Client: Here are the two sequences.
Target, UPF0301 protein CK539_03695 from Bacteroidota: MFAKNKLKPLPGRLLVAEPYLHDSHFKRAVVLLVEHNEKGSVGFILNKPLEFNVADAINNFPAFDSKACYGGPVHGDQLYFVHTLGTKIKDSIPIGNGLFWLGNFEEVKLLILANLIDSSQIIFFVGYAGWEVGQLEKEILEKSWFVSNSDHALIFKTDSSAMWTETVKKMGKSFAQMVNFPKDPSMN
Starting binder, 64 residues: MLIIFFNFEVIKALVEAQYGFDDEDRKKESAIIIQMLKDRGQEKELAFFKKQLKKSDKKRAKEQ

Here is the predicted structure of the unmutated complex.
């Protein structure tokens, strides 16, 4: 029996997959929600790294040691980004807790060239996870996802392999019991 | 809008990311990538993608 979840989905909050979620895109995923409104919801998977450097996949991208993450299955040829740079990046969209997404990419390039940002302040995503209007709320009611507040150290400084476990531990004792669940339910 | 160029490293990474997906999701994701490579005229990358998928399928079959 899983713990009750009290938080509503909002931009800047995390969606934490229940231990045995069937959708293979989202097995033990931690998703950062960046949009939740009358058009639906948008998020990025935080804990599914891709083994290529973003600088090698985008034309005219300055040298920058940052691997992309698999953000989700929608628009898998497009790159998105989340950052803590705030108003340094024109047209950035705030999502709370000092987090922003998107913004003027030419300004990102200039900051990289000037050595004014590092990979701990920005994450790049290939594709995104999307929910139609009402769909995310239904999945939360069905306990497919639990909602948690975000934490900069969790997002930017936690290994992908530990992120689900660390997030669950931070959600409280009733949730922390899930860390003892086997990854494969057939392995009792 | 930032468009990713599907070079060989990106293709290899995308195939590796799909390794754990079920067969239905892998087919759907692969079909989308195949169509994108065709639309862009990236014939060498398309051939490489199909080769990487076959290697991945063979490895998955051994682990079943």
């Amino acid at each position: 029996m899983f713990a009750k979840n009290k938080l509503k989905p909002l931009p800047g909050r995390l969606l934490v997959a229940e231990p045995y979620l069937h959708d293979s895109h989202f097995k033990r995923a931690v998703v950062l929600l960046v949009e939740h409104n009358e058009k639906g919801s948008v998020g990025f998977i935080l804990n599914k790294p891709l083994e290529f450097n973003v600088a090698d996949a985008i034309n005219n991208f300055p040298a920058f040691d940052s691997k992309a993450c698999y953000g989700g299955p929608v628009h898998g040829d497009q790159l998105y980004f989340v950052h803590t740079l705030g108003t340094k990046i024109k047209d950035s969209i705030p999502i709370g807790n000092g987090l922003f997404w998107l913004g003027n990419f030419e300004e990102v390039k200039l900051l990289i060239l000037a050595n004014l940002i590092d990979s701990s302040q920005i994450i790049f995503f290939v594709g995104y996870a999307g929910w139609e209007v009402g769909q995310l709320e239904k999945e939360i009611l069905e306990k497919s996802w639990f909602v948690s507040n975000s934490d900069h150290a969790l997002i930017f400084k936690t290994d992908s392999s530990a992120m689900w476990t660390e997030t669950v531990k931070k959600m409280g004792k009733s949730f922390a019991q899930m860390v003892n669940f086997p990854k494969d339910p057939s392995m009792n | 809008m930032l468009i990713i160029f599907f070079n060989f490293e990106v293709i290899k990474a995308l195939v590796e990311a799909q390794y754990g997906f079920d067969d239905e999701d892998r087919k759907k994701e692969s079909a989308i990538i195949i169509q994108m490579l065709k639309d862009r005229g990236q014939e060498k990358e398309l051939a490489f993608f199909k080769k990487q998928l076959k290697k991945s399928d063979k490895k998955r079959a051994k682990e079943q």
Where does the binder sit?

Consultant: Its first residues run as a loop past the target's Asp77, Gln78 and Leu79, with backbone hydrogen bonds to Leu79, Asp77 and Ala57. Its first helix faces the target's Glu51 and Phe52. Further along, the binder's Phe21, Asp25 and Glu29 gather around the target's Ser24 and His25, and its Arg40 forms a salt bridge with the target's Asp77. The site is mixed: greasy at Phe52, Leu79 and Phe105, acidic at Asp23, Glu51, Asp56 and Asp77. All structures here, and every gain, loss or tie, are calculated, not measured, so whether any of these designs really binds is unknown.

Client: Start with p.Val10Leu. Val10 is on the binder's first helix and packs against the target's Phe52. Would this mutation strengthen how the binder grips the target?

Consultant: No, the predicted grip is far weaker, so the starting design remains the running best. The model no longer settles on a placement for the binder, which leaves no contacts to read for Leu10. Leucine is slightly larger than valine, and the extra bulk may not fit here.

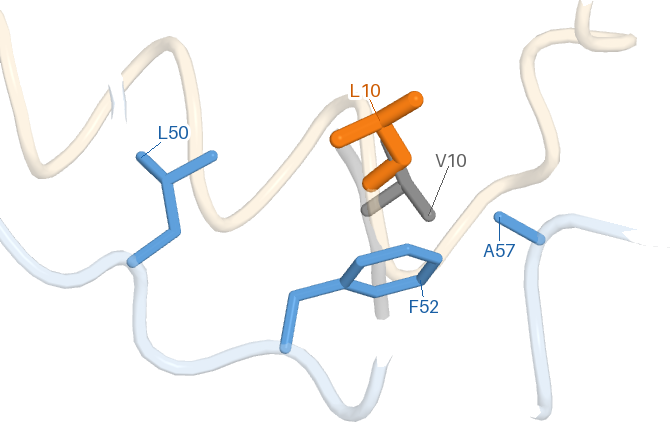
Close-up of p.Val10Leu, with the target's Leu50, Phe52 and Ala57; the old side chain is gray, the new one orange and the target's residues blue. Only one of the repeated predictions is pictured each time, with dashes for its possible hydrogen bonds; the discussion ignores those that don't recur across predictions.

Client: Same position, different chemistry: p.Val10Thr. The old residue is again Val10, against the target's Phe52. Assess whether this mutation damages binding to the target.

Consultant: It does; predicted binding suffers badly, and the starting design stays in place. Once more the binder has no dependable position, so the contacts cannot say why. Threonine is close to valine in size but more polar, and bulk is therefore not the obvious culprit.

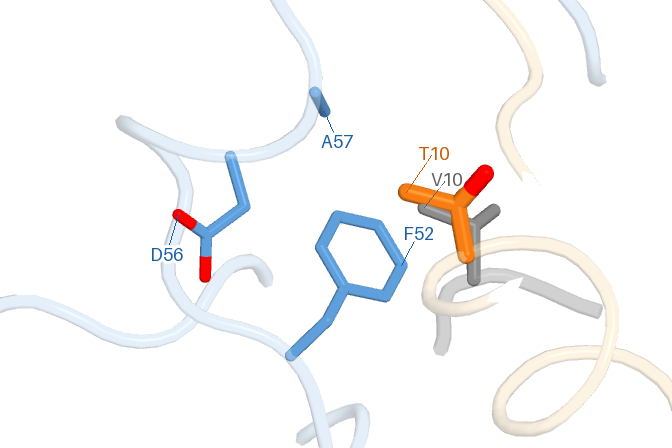
Close-up of p.Val10Thr, with the target's Phe52, Asp56 and Ala57.

Client: Now a pair in the opening loop, p.Met1Ile/p.Phe6Val. The binder's Met1 packs against the target's Gln78, and its Phe6 against the target's Asp77. Would the pair help or hurt the interaction with the target?

Consultant: Hurt, and by a large margin in the predictions. The starting design is still the running best. Neither new residue can be placed with confidence. Valine is much smaller than phenylalanine and may cover less of the target, but the two mutations came together, so the blame can't be divided.

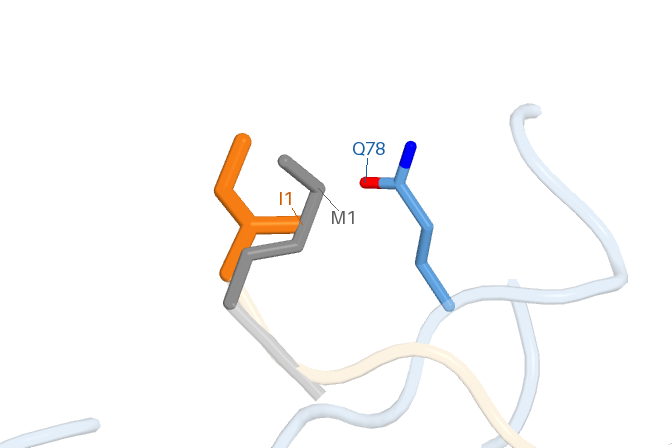
Close-up of p.Met1Ile, with the target's Gln78.

Client: Next, p.Leu2Asp/p.Asp25Glu. The binder's Leu2 shares a backbone hydrogen bond with the target's Leu79 and packs on Leu79 and Phe105. Its Asp25, on the second helix, hydrogen-bonds to the target's Ser24 and touches His25, with the target's Asp23 close by. Would this step strengthen how the binder grips the target?

Consultant: No, the modelled grip weakens greatly, and the starting design is kept. The complex loses its definition, with no trustworthy contacts at either position. A likely contributor is the charge of Asp2, which would sit poorly against greasy Leu79 and Phe105, though the change at position 25 is not separated from it.

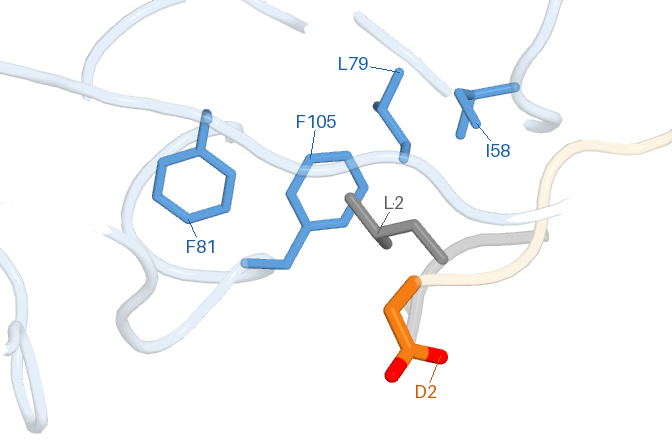
Close-up of p.Leu2Asp, with the target's Ile58, Leu79, Phe81 and Phe105.

Client: Then p.Phe5Asn, alone. The binder's Phe5 is in the opening loop, and its listed contact is a backbone hydrogen bond with the target's Ala57. Assess whether this mutation damages binding to the target.

Consultant: It doesn't; predicted binding improves by a large margin, and the Asn5 design becomes the running best. The backbone hydrogen bond with Ala57 survives. Asn5 also packs on Ala57 and hydrogen-bonds to the target's Asn59. The probable reason is polarity: asparagine can bond with a polar neighbour where phenylalanine's side chain could not.

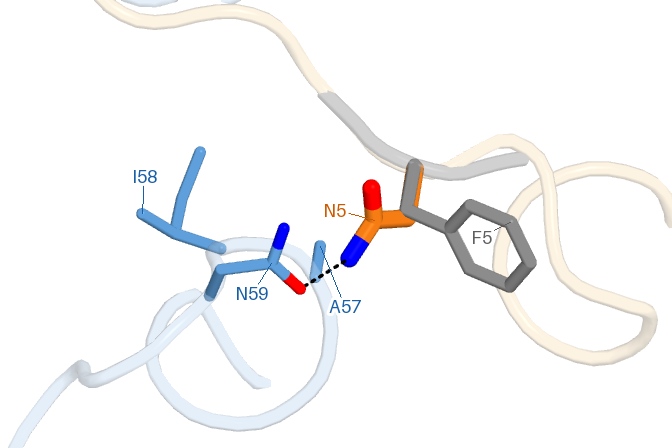
Close-up of p.Phe5Asn, with the target's Ala57, Ile58 and Asn59.

Client: From that design, p.Phe21Asp/p.Glu29Val. The binder's Phe21, in the loop between its helices, packs on the target's Ser24, His25, Lys48 and Tyr70. Its Glu29 hydrogen-bonds to His25 and packs on it. Would the pair help or hurt the interaction with the target?

Consultant: Hurt, severely, by the predictions; the Asn5 design is retained. No reliable arrangement of the two chains emerges. The pair gives up a broad aromatic surface at 21 and a polar, charged partner for His25 at 29, and either loss could matter. Their shares are unknown.

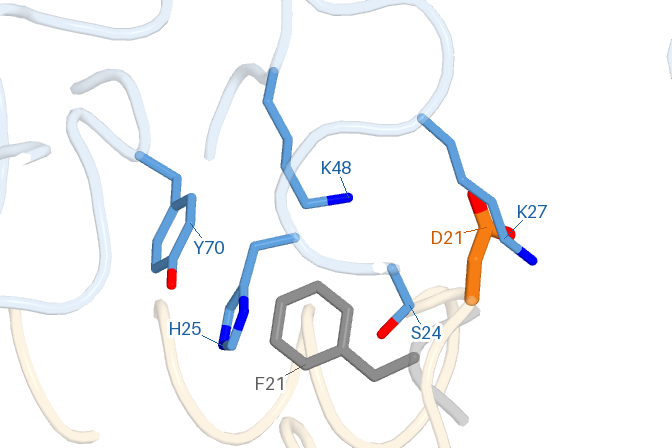
Close-up of p.Phe21Asp, laid onto the earlier design's pose, with the target's Ser24, His25, Lys27, Lys48 and Tyr70.

Client: Now p.Met1Phe/p.Glu9Asp. The binder's Met1 packs on the target's Gln78. Its Glu9, on the first helix, packs on Phe52 while its negative charge lies near the target's Asp56. Would this step strengthen how the binder grips the target?

Consultant: No, the expected grip is much weaker, so nothing is carried forward. The binder's position becomes uncertain, and the contacts give no explanation. Aspartate keeps the negative charge but is shorter than glutamate, so reach may matter at position 9. Phe1 could equally be responsible.

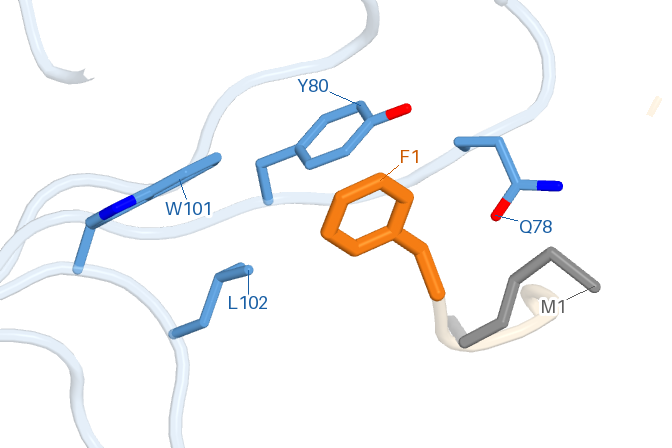
Close-up of p.Met1Phe, with the target's Gln78, Tyr80, Trp101 and Leu102.

Client: Another pair, p.Leu2Ile/p.Ala13Gly. In the running best, Leu2 has its backbone hydrogen bond with the target's Leu79 and packs on Leu79, Phe81 and Phe105. Ala13, on the first helix, packs on the target's Glu51 and Phe52. Assess whether the pair damages binding to the target.

Consultant: It doesn't; binding is predicted to improve, a plain gain, and both mutations join the running best. Ile2 keeps every contact Leu2 had, while Gly13 only grazes Leu50, Glu51 and Phe52. Elsewhere, the binder's Val10 reaches the target's Ala57, and Ile4 swaps Gln78 for Ile58. Ile2 is still greasy, which suits its surroundings, but the gain belongs to the pair and the contacts don't show its source.

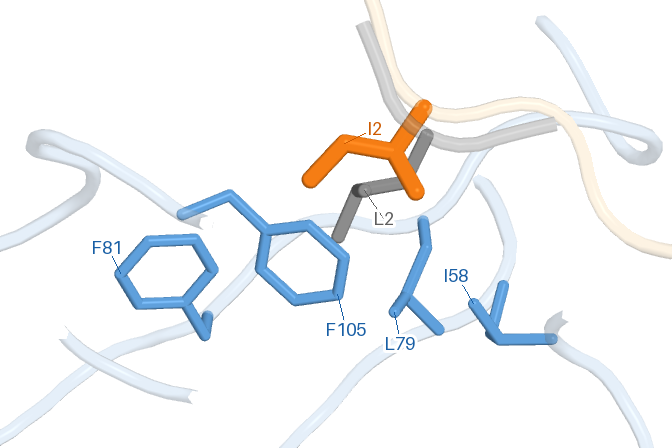
Close-up of p.Leu2Ile, with the target's Ile58, Leu79, Phe81 and Phe105.

Client: On top of that, p.Ala17Arg/p.Asp25Asn. The backbone of the binder's Ala17 hydrogen-bonds to the target's Lys48. Asp25 bonds to Ser24 and packs on His25, near the target's Asp23. Would the pair help or hurt the interaction with the target?

Consultant: Hurt, with a large predicted loss; the design with Ile2 and Gly13 stands. Neither replacement has a position worth interpreting. One plausible problem is Arg17, a long, positive side chain brought close to the target's positive Lys48. Removing the charge at 25 may also count.

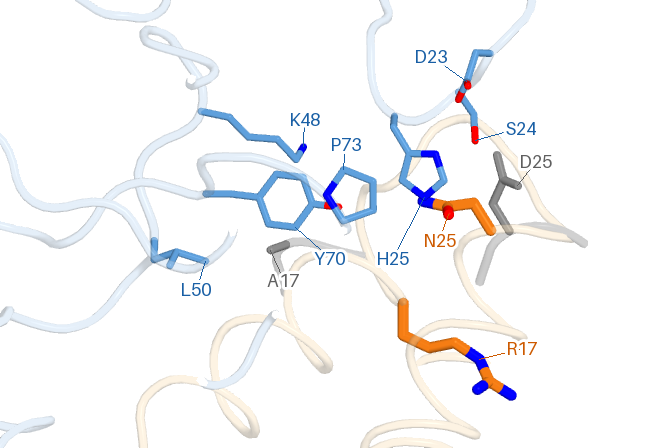
Close-up of p.Ala17Arg/p.Asp25Asn, laid onto the earlier design's pose, with the target's Asp23, Ser24, His25, Lys48, Leu50, Tyr70 and Pro73.

Client: What about two positive charges in the opening loop, p.Met1Arg/p.Phe6Lys? Met1 packs on the target's Gln78, and Phe6 on its Asp77. Would this step strengthen how the binder grips the target?

Consultant: No, the computed grip drops sharply, and the running best is unchanged. The binder again has no settled place on the target. Lys6 might have been expected to attract Asp77, so charge alone doesn't account for the result. Both mutations remove greasy side chains, which may be the cost.

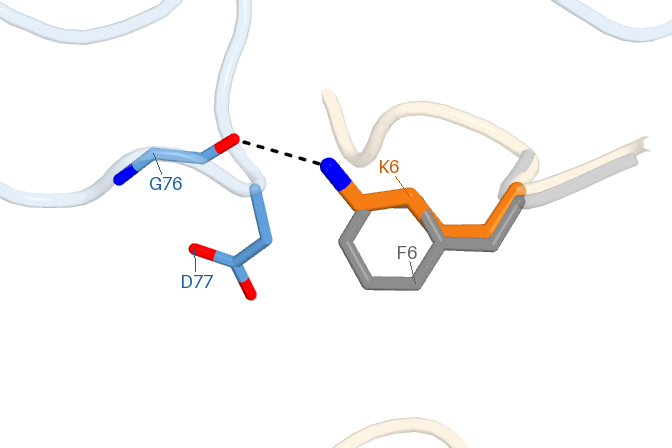
Close-up of p.Phe6Lys, with the target's Gly76 and Asp77.

Client: Next, p.Ile2Glu/p.Asp25Asn. Ile2 bonds through its backbone with the target's Leu79 and packs on Leu79, Phe81 and Phe105. Asp25 bonds to Ser24 and touches His25, close to Asp23. Assess whether the pair damages binding to the target.

Consultant: It does; predicted binding suffers heavily, so the running best holds. This time the contacts can be read. Glu2 keeps the backbone bond but packs only on Phe105, losing Leu79 and Phe81. Asn25 hydrogen-bonds to Asp23, Ser24 and His25 and still packs on His25. The likelier weak point is therefore the charged Glu2 in greasy surroundings, though the pair doesn't prove it.

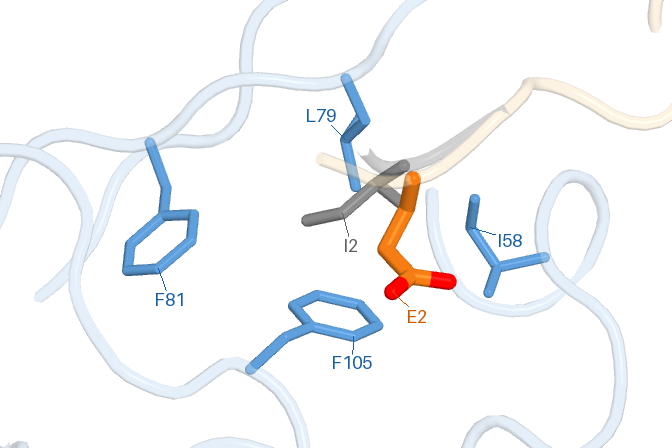
Close-up of p.Ile2Glu, with the target's Ile58, Leu79, Phe81 and Phe105.

Client: Then p.Ile4Gly/p.Phe21Tyr. The binder's Ile4 packs on the target's Ile58, Asp77, Leu79 and Val126 and shares a backbone hydrogen bond with Asp77. Phe21 packs on His25, Lys48 and Tyr70. Would the pair help or hurt the interaction with the target?

Consultant: Hurt, and the predicted damage is large; neither mutation is kept. The model finds no stable home for the binder. Glycine has no side chain to fill the space beside Ile58, Leu79 and Val126, a reasonable suspect. Tyrosine is the milder change, adding only a hydroxyl, but its effect is not isolated.

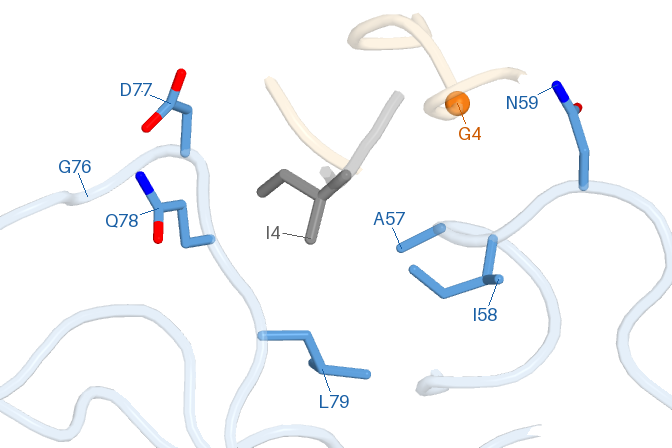
Close-up of p.Ile4Gly, laid onto the earlier design's pose, with the target's Ala57, Ile58, Asn59, Gly76, Asp77, Gln78 and Leu79.

Client: Now p.Phe6Ile/p.Glu9Lys. Phe6 packs on the target's Asp77. Glu9 packs on Phe52, with its charge near the target's Asp56. Would this step strengthen how the binder grips the target?

Consultant: No, the predicted grip is far weaker, and the running best stays put. The whole binder shifts. Ile6 turns to the target's Phe52 and Ala57, while Lys9 has no lasting contact despite the acidic Asp56 nearby. The binder's Asn7 loses its hydrogen bond to the backbone of Asp56. New greasy contacts at Ile4, Ile11 and Leu14 apparently don't repay what the shift costs.

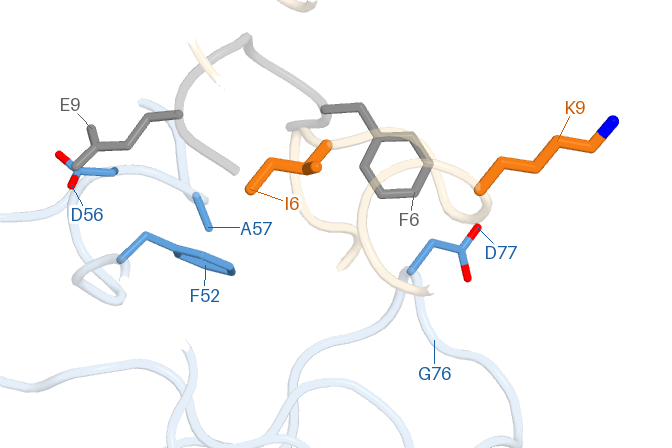
Close-up of p.Phe6Ile/p.Glu9Lys, with the target's Phe52, Asp56, Ala57, Gly76 and Asp77.

Client: On the second helix, p.Met36Ile. Met36 packs on the target's Asp77. Assess whether this mutation damages binding to the target.

Consultant: It doesn't; predicted binding is stable, about level with the running best, which keeps Met36. Ile36 still packs on Asp77. Both side chains are greasy and of moderate size, which probably explains why the swap matters so little.

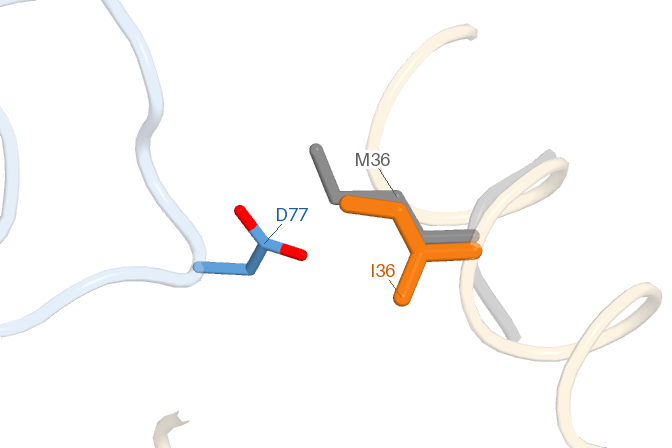
Close-up of p.Met36Ile, with the target's Asp77.

Client: And p.Met36Phe, with the same old contact on the target's Asp77? Would this mutation help or hurt the interaction with the target?

Consultant: Hurt, by a large predicted margin, so Met36 remains. Phe36 also packs on Asp77, and the small rearrangements around the binder's Ile3 and Ile4 match those seen with isoleucine. The contacts therefore don't explain the drop. The ring's bulk is a possible cause.

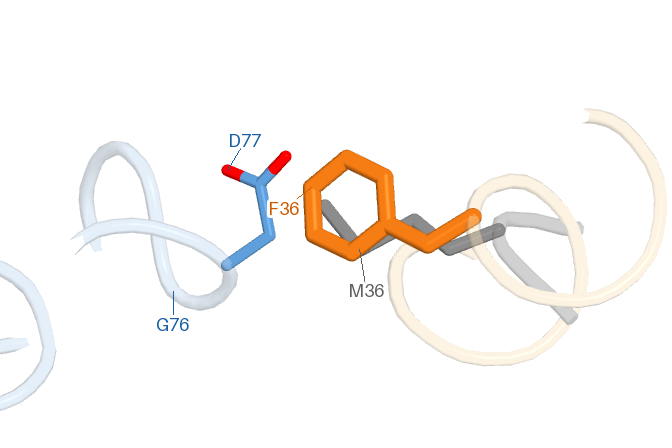
Close-up of p.Met36Phe, with the target's Gly76 and Asp77.

Client: Next, p.Glu29Ala, by itself. Glu29 hydrogen-bonds to the target's His25. Would this mutation strengthen how the binder grips the target?

Consultant: No, it weakens the predicted grip, a plain loss, and the running best keeps Glu29. Ala29 has no steady contact with the target. The binder's Phe21 also loses Lys48 and Tyr70, while Asp25 gains a hydrogen bond to the backbone of Ser24. The simplest reading is that alanine cannot replace the bond to His25.

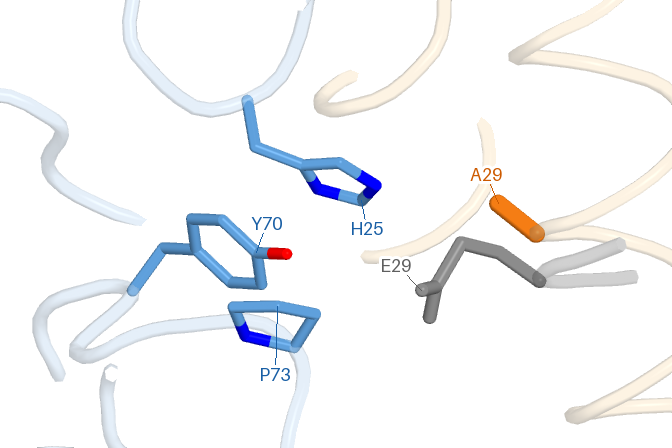
Close-up of p.Glu29Ala, with the target's His25, Tyr70 and Pro73.

Client: Back to position 10, with a partner: p.Val10Thr/p.Ile32Lys. In the running best, Val10 packs on the target's Phe52 and Ala57, and Ile32, on the second helix, has no steady contact. Assess whether the pair damages binding to the target.

Consultant: It doesn't; binding is predicted to improve, a plain gain, and both mutations are carried forward. Thr10 packs on Phe52 and Ala57 just as Val10 did, and Lys32 comes only marginally near the target's Pro73. Threonine failed in the starting design, so its effect seems to depend on the surrounding sequence or on Lys32. The contacts don't settle which.

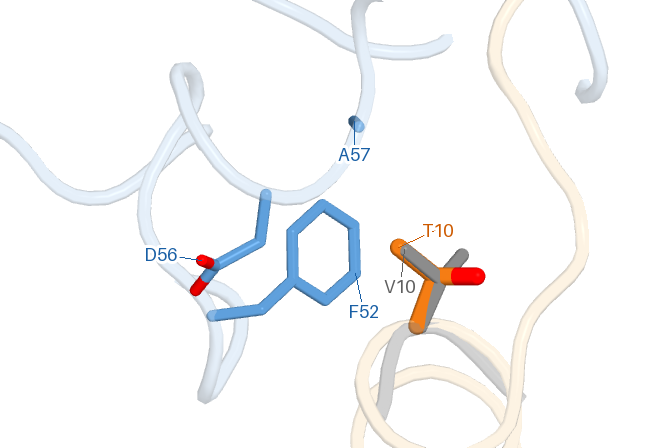
Close-up of p.Val10Thr, with the target's Phe52, Asp56 and Ala57.

Client: From there, p.Glu9Gln. Glu9 now lies only at the edge of the target's Glu51 and Phe52. Would this mutation help or hurt the interaction with the target?

Consultant: Hurt, with a large predicted loss, so Glu9 stays. Gln9 makes no steady contact and the binder shifts: Phe6 leaves Asp77 for Ala57, and Asn7 loses its bond to the backbone of Asp56. Removing a negative charge near acidic residues might have been expected to help, so simple repulsion doesn't explain this.

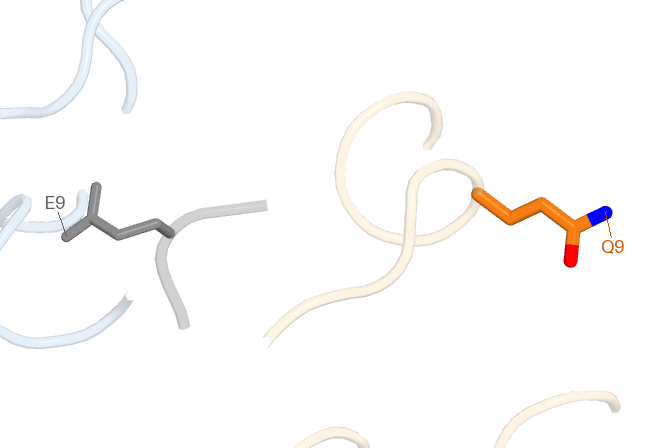
Close-up of p.Glu9Gln, with the old binder laid onto the new pose and no target residue close enough to be drawn.

Client: Which design is best overall, then?

Consultant: The one carrying Ile2, Asn5, Thr10, Gly13 and Lys32, predicted to be far better than the start.
Final binder: MIIINFNFETIKGLVEAQYGFDDEDRKKESAKIIQMLKDRGQEKELAFFKKQLKKSDKKRAKEQ

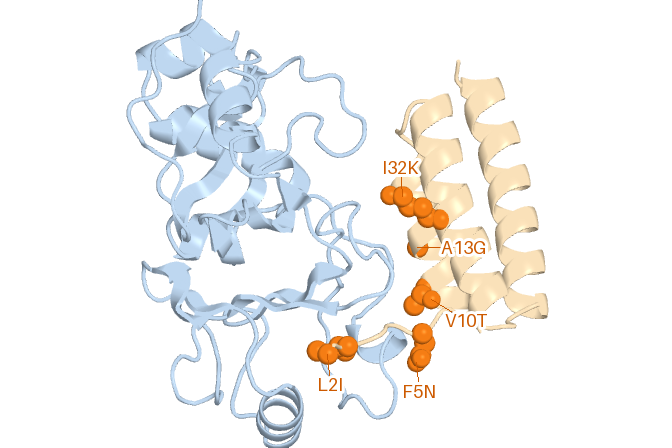
The whole final complex, target pale blue and binder pale orange, with the side chains that differ from the start as orange spheres.

Client: What does this target want from a binder?

Consultant: The predictions favor a greasy opening loop. Position 2 needs an uncharged, greasy side chain against the target's Leu79, Phe81 and Phe105; both steps that put an acid there fell far behind, though each had a partner mutation. Ile4 is best kept for a similar reason, with the same doubt. Met1 and Phe6 are also safest unchanged, since every replacement tried, always in pairs, did much worse.

Position 5 gives the clearest lesson: asparagine, tested alone, brings a large predicted gain beside Ala57 and Asn59. Asn7 deserves protection too. It was never mutated, but its bond to the backbone of Asp56 vanished in both shifted, much weaker complexes.

On the first helix, keep Glu9, even though its contacts don't explain its value. Position 10 depends on context, and threonine is favored only in the later design, alongside Lys32.

Around the target's His25, the predictions favor Phe21, Asp25 and Glu29. Only the loss of Glu29 was tested alone. Near Asp77, methionine or isoleucine suits position 36 and phenylalanine doesn't, while Arg40 offers a salt bridge that was never tested by mutation. Above all, avoid charge in the greasy pocket around Leu79, and don't assume that an opposite charge near an acidic residue will help.